The target here is queuine tRNA-ribosyltransferase from Cyanobacteriota, possibly a single domain of it, an enzyme that swaps a guanine base in certain tRNAs for a modified one.

Target sequence: MFFYFSGLSEINDALMLKRASVNQVLVNPTKIHLSQGFLKVALDSNAYYHFRYGGTLDVIRYMEIAVSGNYAWISAPDVIGDPETTYQNWLTARRWLKQNFESSPVRMIPVWGWDTPKKFLNHYLQQSRIVGIGGLVMLMRQGKSKNLEERANLLRRGSANAYKILRQLKTLCQQYPQRFHIYGCNWTVALNHLRSLAYSTDSSLAWDGARYGLIIHTRNGKLIRTPAWELEFEGNREARCIACARNIRRFMAKR

The binder is a nanobody of 120 residues, numbered straight along the chain rather than by an antibody scheme.

Starting binder sequence: QVQLQESGGGLVQPGGSLRLSCAASGSISSFIAMGWYRQDPGKGRELVALIQSSGKTLYAGSVKGRFTISRDNAKNTVYLEMSSLKPEDTAVYYCNANKLRPGGDVEFFWGQGTQVTVSS

Predicted structure:
């Protein structure tokens, strides 16, 4: 499974990933400056920002930004919660590429929102080799606490709802092996299960794990979270992020 | 504030050649990409060619093999070499640049345009 590090917000995040020898990142248009010097860069449309804070996506402007850079692939410009507009944006973006180029200068993938009508998923599967699955971040998010030990324990367990969604997602990925990019897979259990089934994923897990006083590492062939104090880890918050990123990268490079 | 100034447009016969220049008021090495668009009156703007900061070039299908984009960082200038010109290439040609601002916004800059007319 190809893995892209996401959730970069400032230049120090990019520097920490480079110190961890990370080669692949996913950014949105407002974060392109943080992607310099990485071997592979993927572009996302910033749909989560528009969902949270409003505003409208200019499909043609997004496409102009996408062809201006050298991206391994780009997300089609999706609208969270609006599968009809998402489909029309996909068609508009494809038409623009076809009208301007003999062959597309970008690899664009459509995005299907989780739990939206399956007819759109079926259209995307017929129109693209790889289909993005979005809208999972809030559904897969674990509980929060200011108590570091309590927060670490909550992050280890996962919710019953998250396990139900993971089972459904795993079944879908088994039906269409190597056909999906999973957006925002911020859960080590999901990564372990989907690693042989999904084509690719992106995750901000390195930041959340270290942010909550955790070390993400491999044990018995699985990616797990352990409180940093249980490992007697000596280092600051930055050292934890670098360790997590390095360990995730090494895990994803192994079979 | 970045300013872009086009030059080199004019009248040329079919099969002829022209060279467009776009001089920038600042360093072009800081841009994500620079390039050329063209527009007929009453129509939408059409991408012609781009050169990325990496040096990678992209061309519209209608001009590929006939047009060549290049840059000179020392002169802060981007060029469009146009050959085998056709009447369909008649348009106003606009230089474009895009740059990342601090904080991550992508800012687009446009020149005033230069007319290219291909006519017998």
């Amino acid at each position: 499974m190809f893995f892209y590090f996401s959730g970069l917000s400032e230049i120090n995040d990019a520097l920490m990933l480079k110190r961890a020898s990370v080669n692949q990142v996913l950014v949105n248009p407002t974060k392109i400056h943080l992607s310099q010097g990485f071997l592979k860069v993927a572009l996302d449309s910033n749909a989560y920002y528009h969902f949270r804070y409003g505003g409208t996506l200019d499909v043609i402007r997004y496409m102009e930004i996408a062809v201006s850079g050298n991206y391994a692939w780009i997300s089609a410009p999706d609208v969270i919660g609006d599968p009809e507009t998402t489909y029309q944006n996909w068609l508009t973006a494809r038409r623009w590429l076809k009208q301007n180029f003999e062959s597309s200068p970008v690899r664009m993938i459509p995005v299907w929102g989780w739990d939206t009508p399956k007819k759109f998923l079926n259209h995307y599967l017929q129109q693209s080799r790889i289909v993005g699955i979005g809208g999972l971040v809030m559904l897969m998010r674990q509980g929060k606490s200011k108590n570091l030990e309590e927060r670490a324990n909550l992050l280890r367990r996962g919710s019953a709802n998250a396990y139900k969604i993971l089972r459904q997602l795993k079944t879908l990925c088994q039906q269409y092996p190597q056909r999906f990019h999973i957006y925002g897979c911020n859960w080590t259990v999901a990564l372990n299960h989907l690693r042989s089934l999904a084509y690719s994923t992106d995750s901000s897990l390195a930041w959340d794990g270290a942010r909550y006083g955790l070390i993400i590492h491999t044990r018995n062939g699985k990616l797990i979270r352990t409180p940093a104090w249980e490992l007697e880890f000596e280092g600051n918050r930055e050292a934890r992020c670098i360790a997590c990123a390095r360990n995730i990268r090494r895990f994803m490079a192994k079979r | 504030q970045v300013q872009l100034q086009e030059s080199g447009g004019g009248l040329v016969q079919p099969g002829g050649s022209l060279r467009l220049s776009c001089a920038a008021s600042g360093s072009i090495s800081s841009f994500i990409a620079m390039g050329w668009y063209r527009q007929d009156p009453g129509k939408g703007r059409e991408l012609v060619a781009l050169i990325q900061s990496s040096g990678k070039t992209l061309y519209a299908g209608s001009v590929k093999g006939r047009f060549t984009i290049s840059r000179d960082n020392a002169k802060n200038t981007v060029y469009l070499e146009m050959s085998s010109l056709k009447p369909e290439d008649t348009a106003v040609y606009y230089c474009n640049a895009n740059k990342l601002r601090p904080g991550g916004d992508v800012e687009f800059f446009w020149g005033q345009g230069t007319q290219v007319t291909v006519s017998s």

The structures and the outcomes alike come from computation; nothing here has been tested in the laboratory.

In the starting model, the nanobody sits on target helices and loops. In CDR1, Ile32 and Ala33 rest on the target's Ser68. In CDR2, Leu50 and Leu58 cover Val67, Leu58 also reaches Pro105, Gln52 hydrogen-bonds to the backbone of Val67 and Gly69, and Lys56 hydrogen-bonds to Asn70. In CDR3, Asn98 hydrogen-bonds to Ser68, Leu100 lies against Ile32 and His33, and Val106 and Phe108 cover the area around Arg61, Glu64 and Ile65. The framework adds Tyr37 against Glu64, Leu47 against Phe101, and a backbone-to-backbone hydrogen bond from Gly61 to Asn100. This design is the first reference, and each step below makes one mutation in the reference of the moment.

Q: Val106, in CDR3, lies against the target's Ile65, and its backbone hydrogen-bonds to Arg61. Does Val106Ile make this nanobody a weaker predicted binder of the target?

A: Yes, weaker by prediction, so the reference stays as it is. The model can't place the variant with confidence, so its new contacts are unknown. Isoleucine is one carbon larger than valine, and that extra bulk may be unwelcome here.

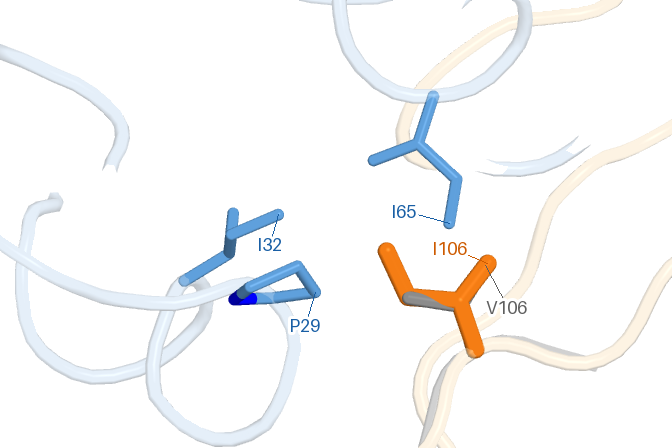
Close-up of Val106Ile, with the old side chain in gray, the new one in orange and the target's Pro29, Ile32 and Ile65 in blue. Dashes in these pictures mark polar contacts in a single prediction; the description keeps to bonds found in a majority of the models.

Q: Gln52, in CDR2, uses its side chain to hydrogen-bond to the backbone of the target's Val67 and Gly69, and it also lies against Ser68 and Gly69. Say whether Gln52Tyr hurts or helps predicted binding.

A: It hurts, according to the prediction, and the reference is unchanged. No reliable pose comes out, so there are no contacts to compare. Tyrosine is much bulkier than glutamine and lacks its amide, so it probably can't stand in for it.

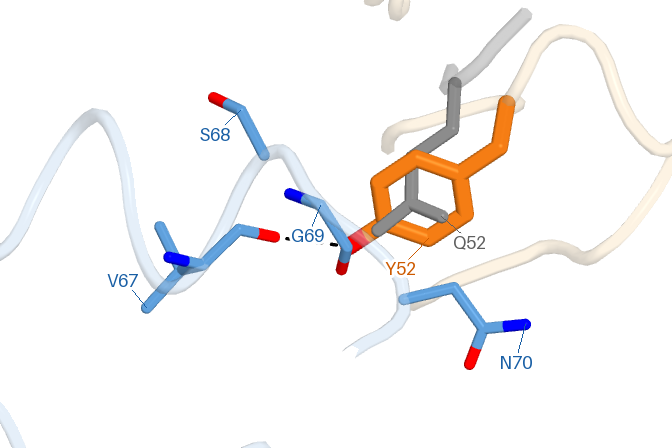
Close-up of Gln52Tyr beside the target's Val67, Ser68, Gly69 and Asn70.

Q: The same Gln52, with the same hydrogen bonds to the target's backbone, now becomes a much smaller polar residue. Claim: the Gln52Ser variant and the reference are predicted to bind the target about equally. True or false?

A: False; the variant is predicted to bind worse, and glutamine remains. The model is again unsure where the variant sits. Serine is polar but short, so it likely can't reach what glutamine reaches.

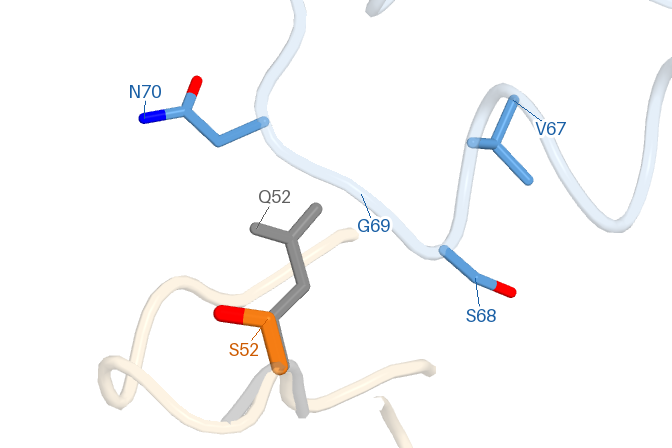
Close-up of Gln52Ser, laid onto the pose of the earlier design, with the target's Val67, Ser68, Gly69 and Asn70.

Q: The binder's Ile32, in CDR1, lies against the target's Ser68. Does Ile32Val make the nanobody a weaker predicted binder?

A: Yes, weaker in the model's ranking, so the reference keeps isoleucine. The predicted pose is too uncertain to show what valine touches. Valine is one carbon smaller, which may leave the contact with Ser68 less well filled.

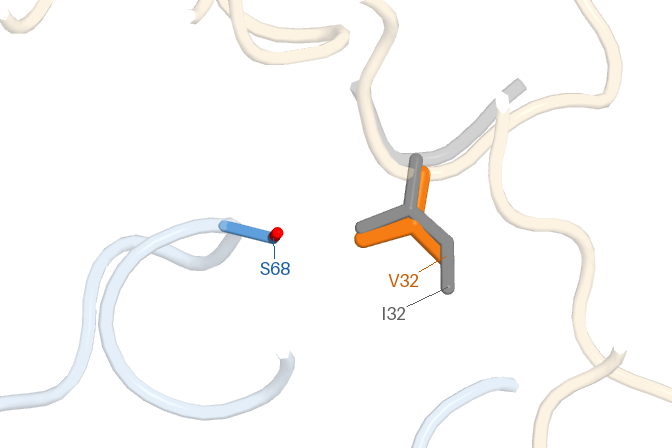
Close-up of Ile32Val in the binder, with the target's Ser68.

Q: Back at Gln52, whose side chain bonds to the backbone of the target's Val67 and Gly69, the replacement is now close in size but negatively charged. Does Gln52Glu hurt or help predicted binding?

A: It hurts, by prediction, and the mutation is dropped. The variant has no trustworthy pose. Since glutamate nearly matches glutamine in size, the likely problem is its charge in place of a neutral amide.

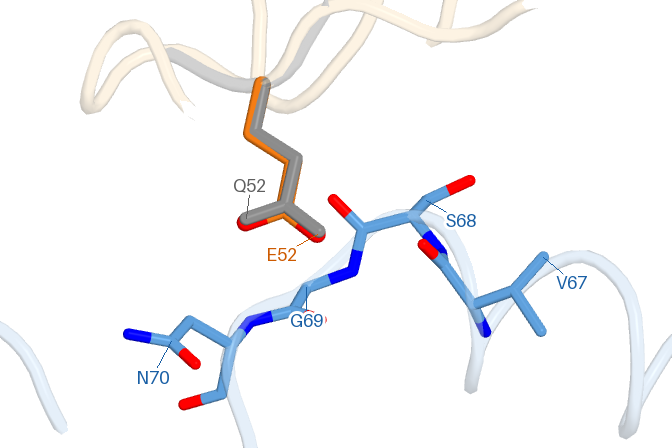
Close-up of Gln52Glu, laid onto the pose of the earlier design, with the target's Val67, Ser68, Gly69 and Asn70.

Q: Val106, still lying against the target's Ile65 with its backbone bonded to Arg61, is changed to a ring-shaped residue. Claim: the Val106Pro variant and the reference are predicted to bind about equally. True or false?

A: False; the variant is predicted to bind far better, and it becomes the new reference. Pro106 touches Pro29 as well as Ile65 and keeps the backbone hydrogen bond to Arg61, while the binder's Pro102 now lies against His33. Proline is compact, nonpolar and rigid, which may suit this spot and steady the loop.

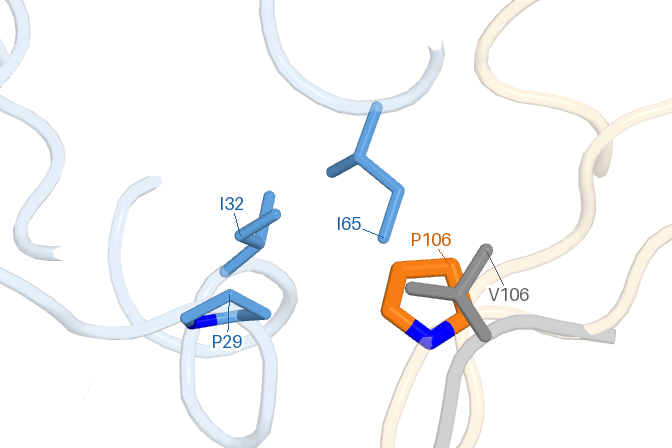
Close-up of Val106Pro, with the target's Pro29, Ile32 and Ile65.

Q: Gly104, also in CDR3, has no side chain and only grazes the target's Pro29 and Thr30. Does Gly104Lys make the nanobody a weaker predicted binder?

A: No, a far stronger one by prediction, and Lys104 joins Pro106 in the reference. Lysine itself still only skims Pro29 and Thr30. The visible change is next door, where the backbone of Gly103 now hydrogen-bonds with the backbone of Thr30. That bond may account for part of the gain, but the contacts don't fully explain its size.

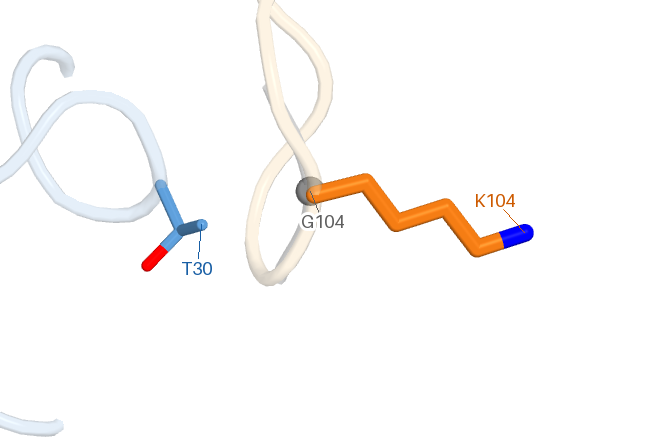
Close-up of Gly104Lys, with the target's Thr30.

Q: Phe108, near the end of CDR3, covers the target's Arg61, Glu64 and Ile65. Does Phe108Leu hurt or help predicted binding?

A: Neither; the two are predicted to be about level, and the reference keeps phenylalanine. Leu108 touches only Arg61, and Tyr37 loses its contact with Glu64. Asn98 shifts its hydrogen bond from Ser68 to Arg61, and the backbone of Pro106 bonds to Arg61, a bond the reference lacks by this stage. Leucine is smaller and not aromatic, so it covers less, but the new bonds may make up for that.

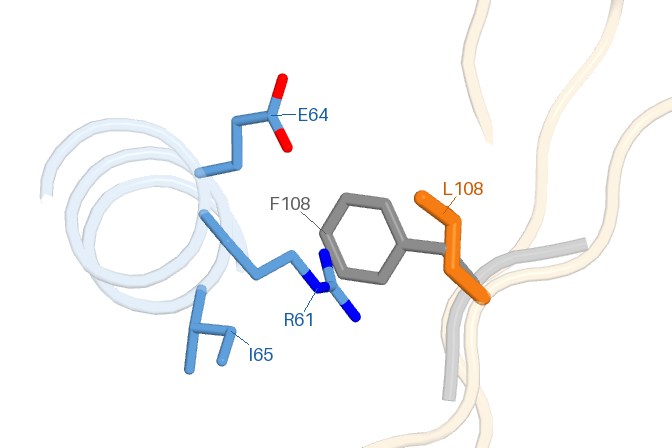
Close-up of Phe108Leu, with the target's Arg61, Glu64 and Ile65.

Q: Pro102, in CDR3, lies against the target's His33. Claim: the Pro102Ala variant and the reference are predicted to bind about equally. True or false?

A: True, about equally as far as the model can tell, and proline stays in the reference. Ala102 still rests on His33, so a small nonpolar side chain seems to be enough here.

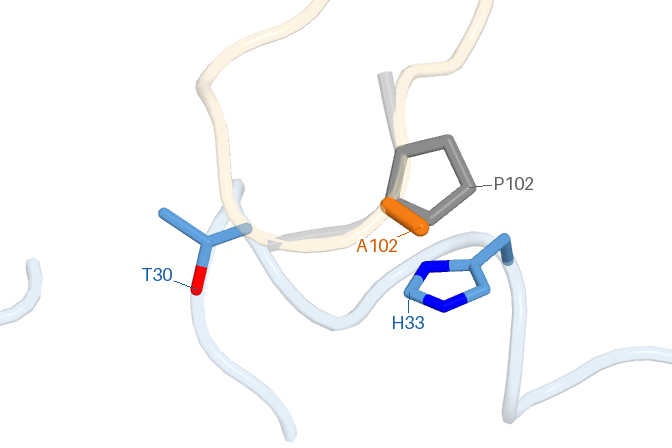
Close-up of Pro102Ala, with the target's Thr30 and His33.

Q: Lys104 skims the target's Pro29 and Thr30. Does Lys104Thr make the nanobody a weaker predicted binder?

A: Yes, weaker by prediction, so lysine stays. Thr104 makes the same slight contacts, which therefore don't explain the drop. Threonine is shorter and uncharged, and either difference could matter.

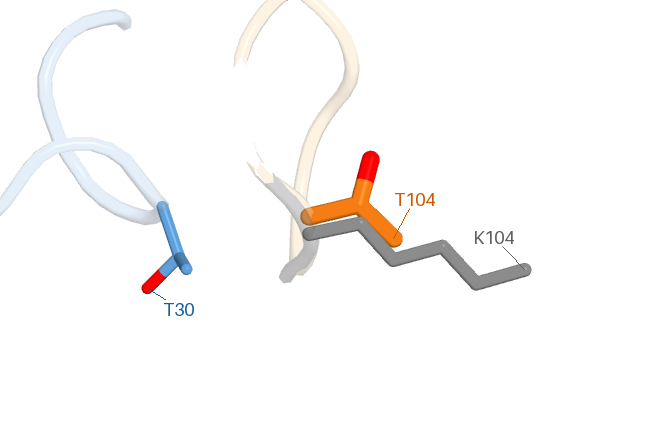
Close-up of Lys104Thr, with the target's Thr30.

Q: Gln52 still bonds to the backbone of the target's Val67 and Gly69, and this time it gives way to a nonpolar residue. Does Gln52Leu hurt or help predicted binding?

A: It hurts, the prediction says, and the reference is unchanged. This variant does have a readable pose: Leu52 still lies against Ser68 and Gly69, but both hydrogen bonds are gone, and the binder's Ile32 loses its contact with Ser68. Leucine can fill space but can't hydrogen-bond through its side chain, which probably explains much of the loss.

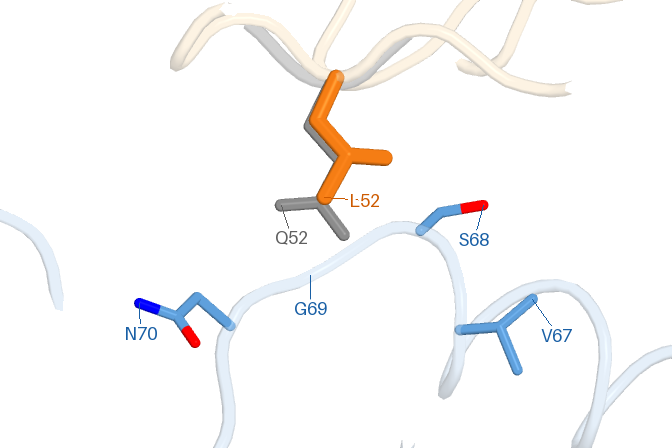
Close-up of Gln52Leu, with the target's Val67, Ser68, Gly69 and Asn70.

Q: Asn98, at the start of CDR3, hydrogen-bonds to the target's Ser68. Claim: the Asn98Ile variant and the reference are predicted to bind about equally. True or false?

A: False; the variant is predicted to bind better, and Ile98 enters the reference. The listed contacts don't show why: the hydrogen bond disappears, Ile98 only brushes Glu64 and Ser68, and the binder's Ile32 no longer rests firmly on Ser68. One possibility is that a nonpolar side chain is simply more at ease here than a polar one.

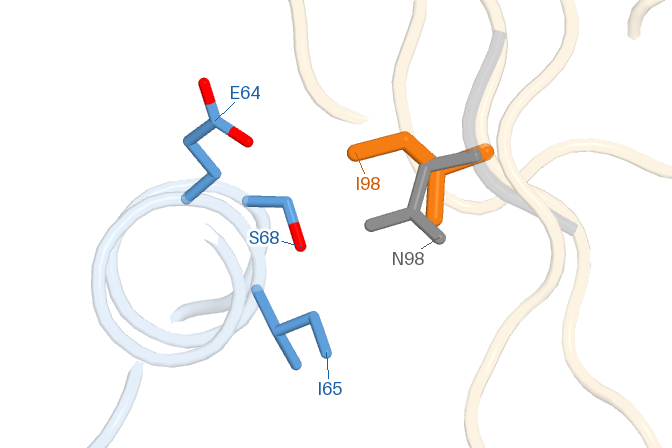
Close-up of Asn98Ile, with the target's Glu64, Ile65 and Ser68.

Q: Asp105, in CDR3, lightly touches the target's Pro29 and Thr30. Does Asp105Asn make the nanobody a weaker predicted binder?

A: No, predicted binding is about unchanged, and aspartate stays. Asn105 makes the same light contacts. The two side chains are nearly the same size, so the negative charge seems to matter little here.

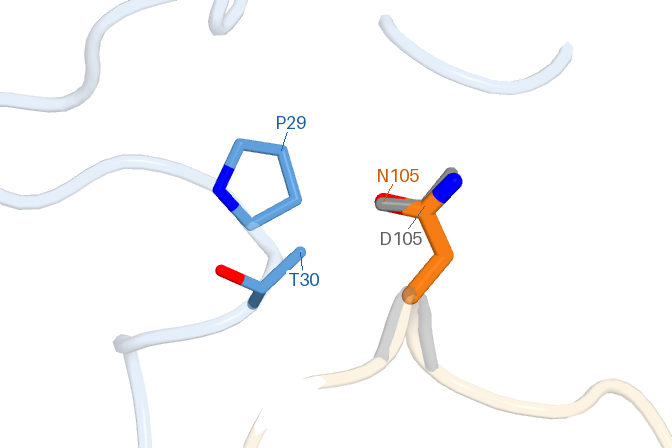
Close-up of Asp105Asn, with the target's Pro29 and Thr30.

Q: The binder's Ile32 now only grazes the target's Ser68. Does Ile32Leu hurt or help predicted binding?

A: Neither; the model ranks the two about the same, and isoleucine stays. Leu32 rests more fully on Ser68, but Leu50 gives up its own contact there. Leucine and isoleucine are equal in size and both nonpolar, which fits so small an effect.

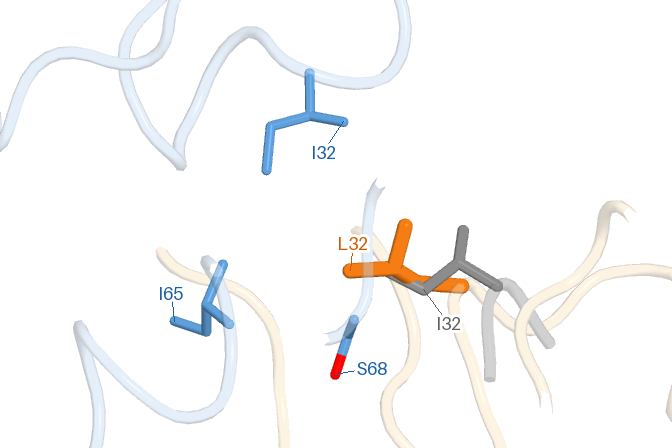
Close-up of Ile32Leu in the binder, with the target's Ile32, Ile65 and Ser68.

The best design overall is therefore the one reached with Asn98Ile. It carries Val106Pro, Gly104Lys and Asn98Ile, and it is predicted to bind far better than the starting design.

Final binder sequence: QVQLQESGGGLVQPGGSLRLSCAASGSISSFIAMGWYRQDPGKGRELVALIQSSGKTLYAGSVKGRFTISRDNAKNTVYLEMSSLKPEDTAVYYCNAIKLRPGKDPEFFWGQGTQVTVSS

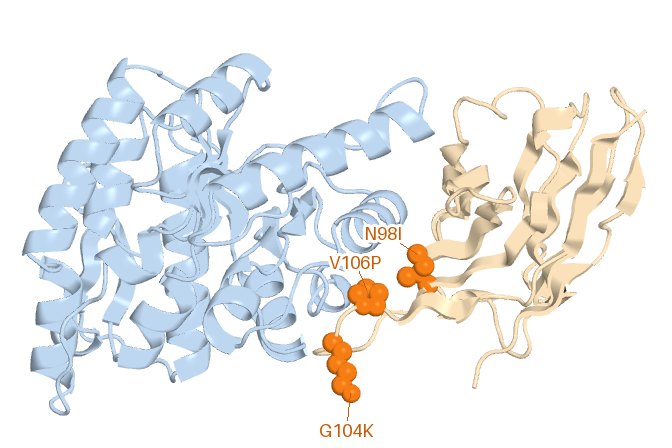
The whole final complex, with the target in pale blue, the binder in pale orange and the side chains that differ from the start as orange spheres.

Q: What does this target want from a binder, as far as the predictions go?

A: They favor keeping Gln52, a neutral side chain long enough to hydrogen-bond to the backbone of Val67 and Gly69. Tyrosine, serine, glutamate and leucine all rank worse there. At position 106, by Pro29 and Ile65, they favor compact, rigid proline over valine, and valine over the larger isoleucine. At 104, lysine outranks both glycine and threonine, though its slight contacts don't say why. At 98, nonpolar isoleucine is preferred to asparagine, even at the cost of a hydrogen bond.

Other positions are more forgiving. Position 102 needs only a small nonpolar side chain against His33, 105 tolerates the loss of its charge, and 108 accepts leucine for phenylalanine. At 32, leucine matches isoleucine, while valine ranks worse, though it was tried in the earlier starting design. Leu47, Leu50, Leu58 and Leu100 supply much of the remaining nonpolar contact, but no step tests them, so keeping them is a cautious choice rather than a demonstrated need. The main things to avoid are losing the hydrogen bonds of Gln52 and adding bulk to the valine at 106.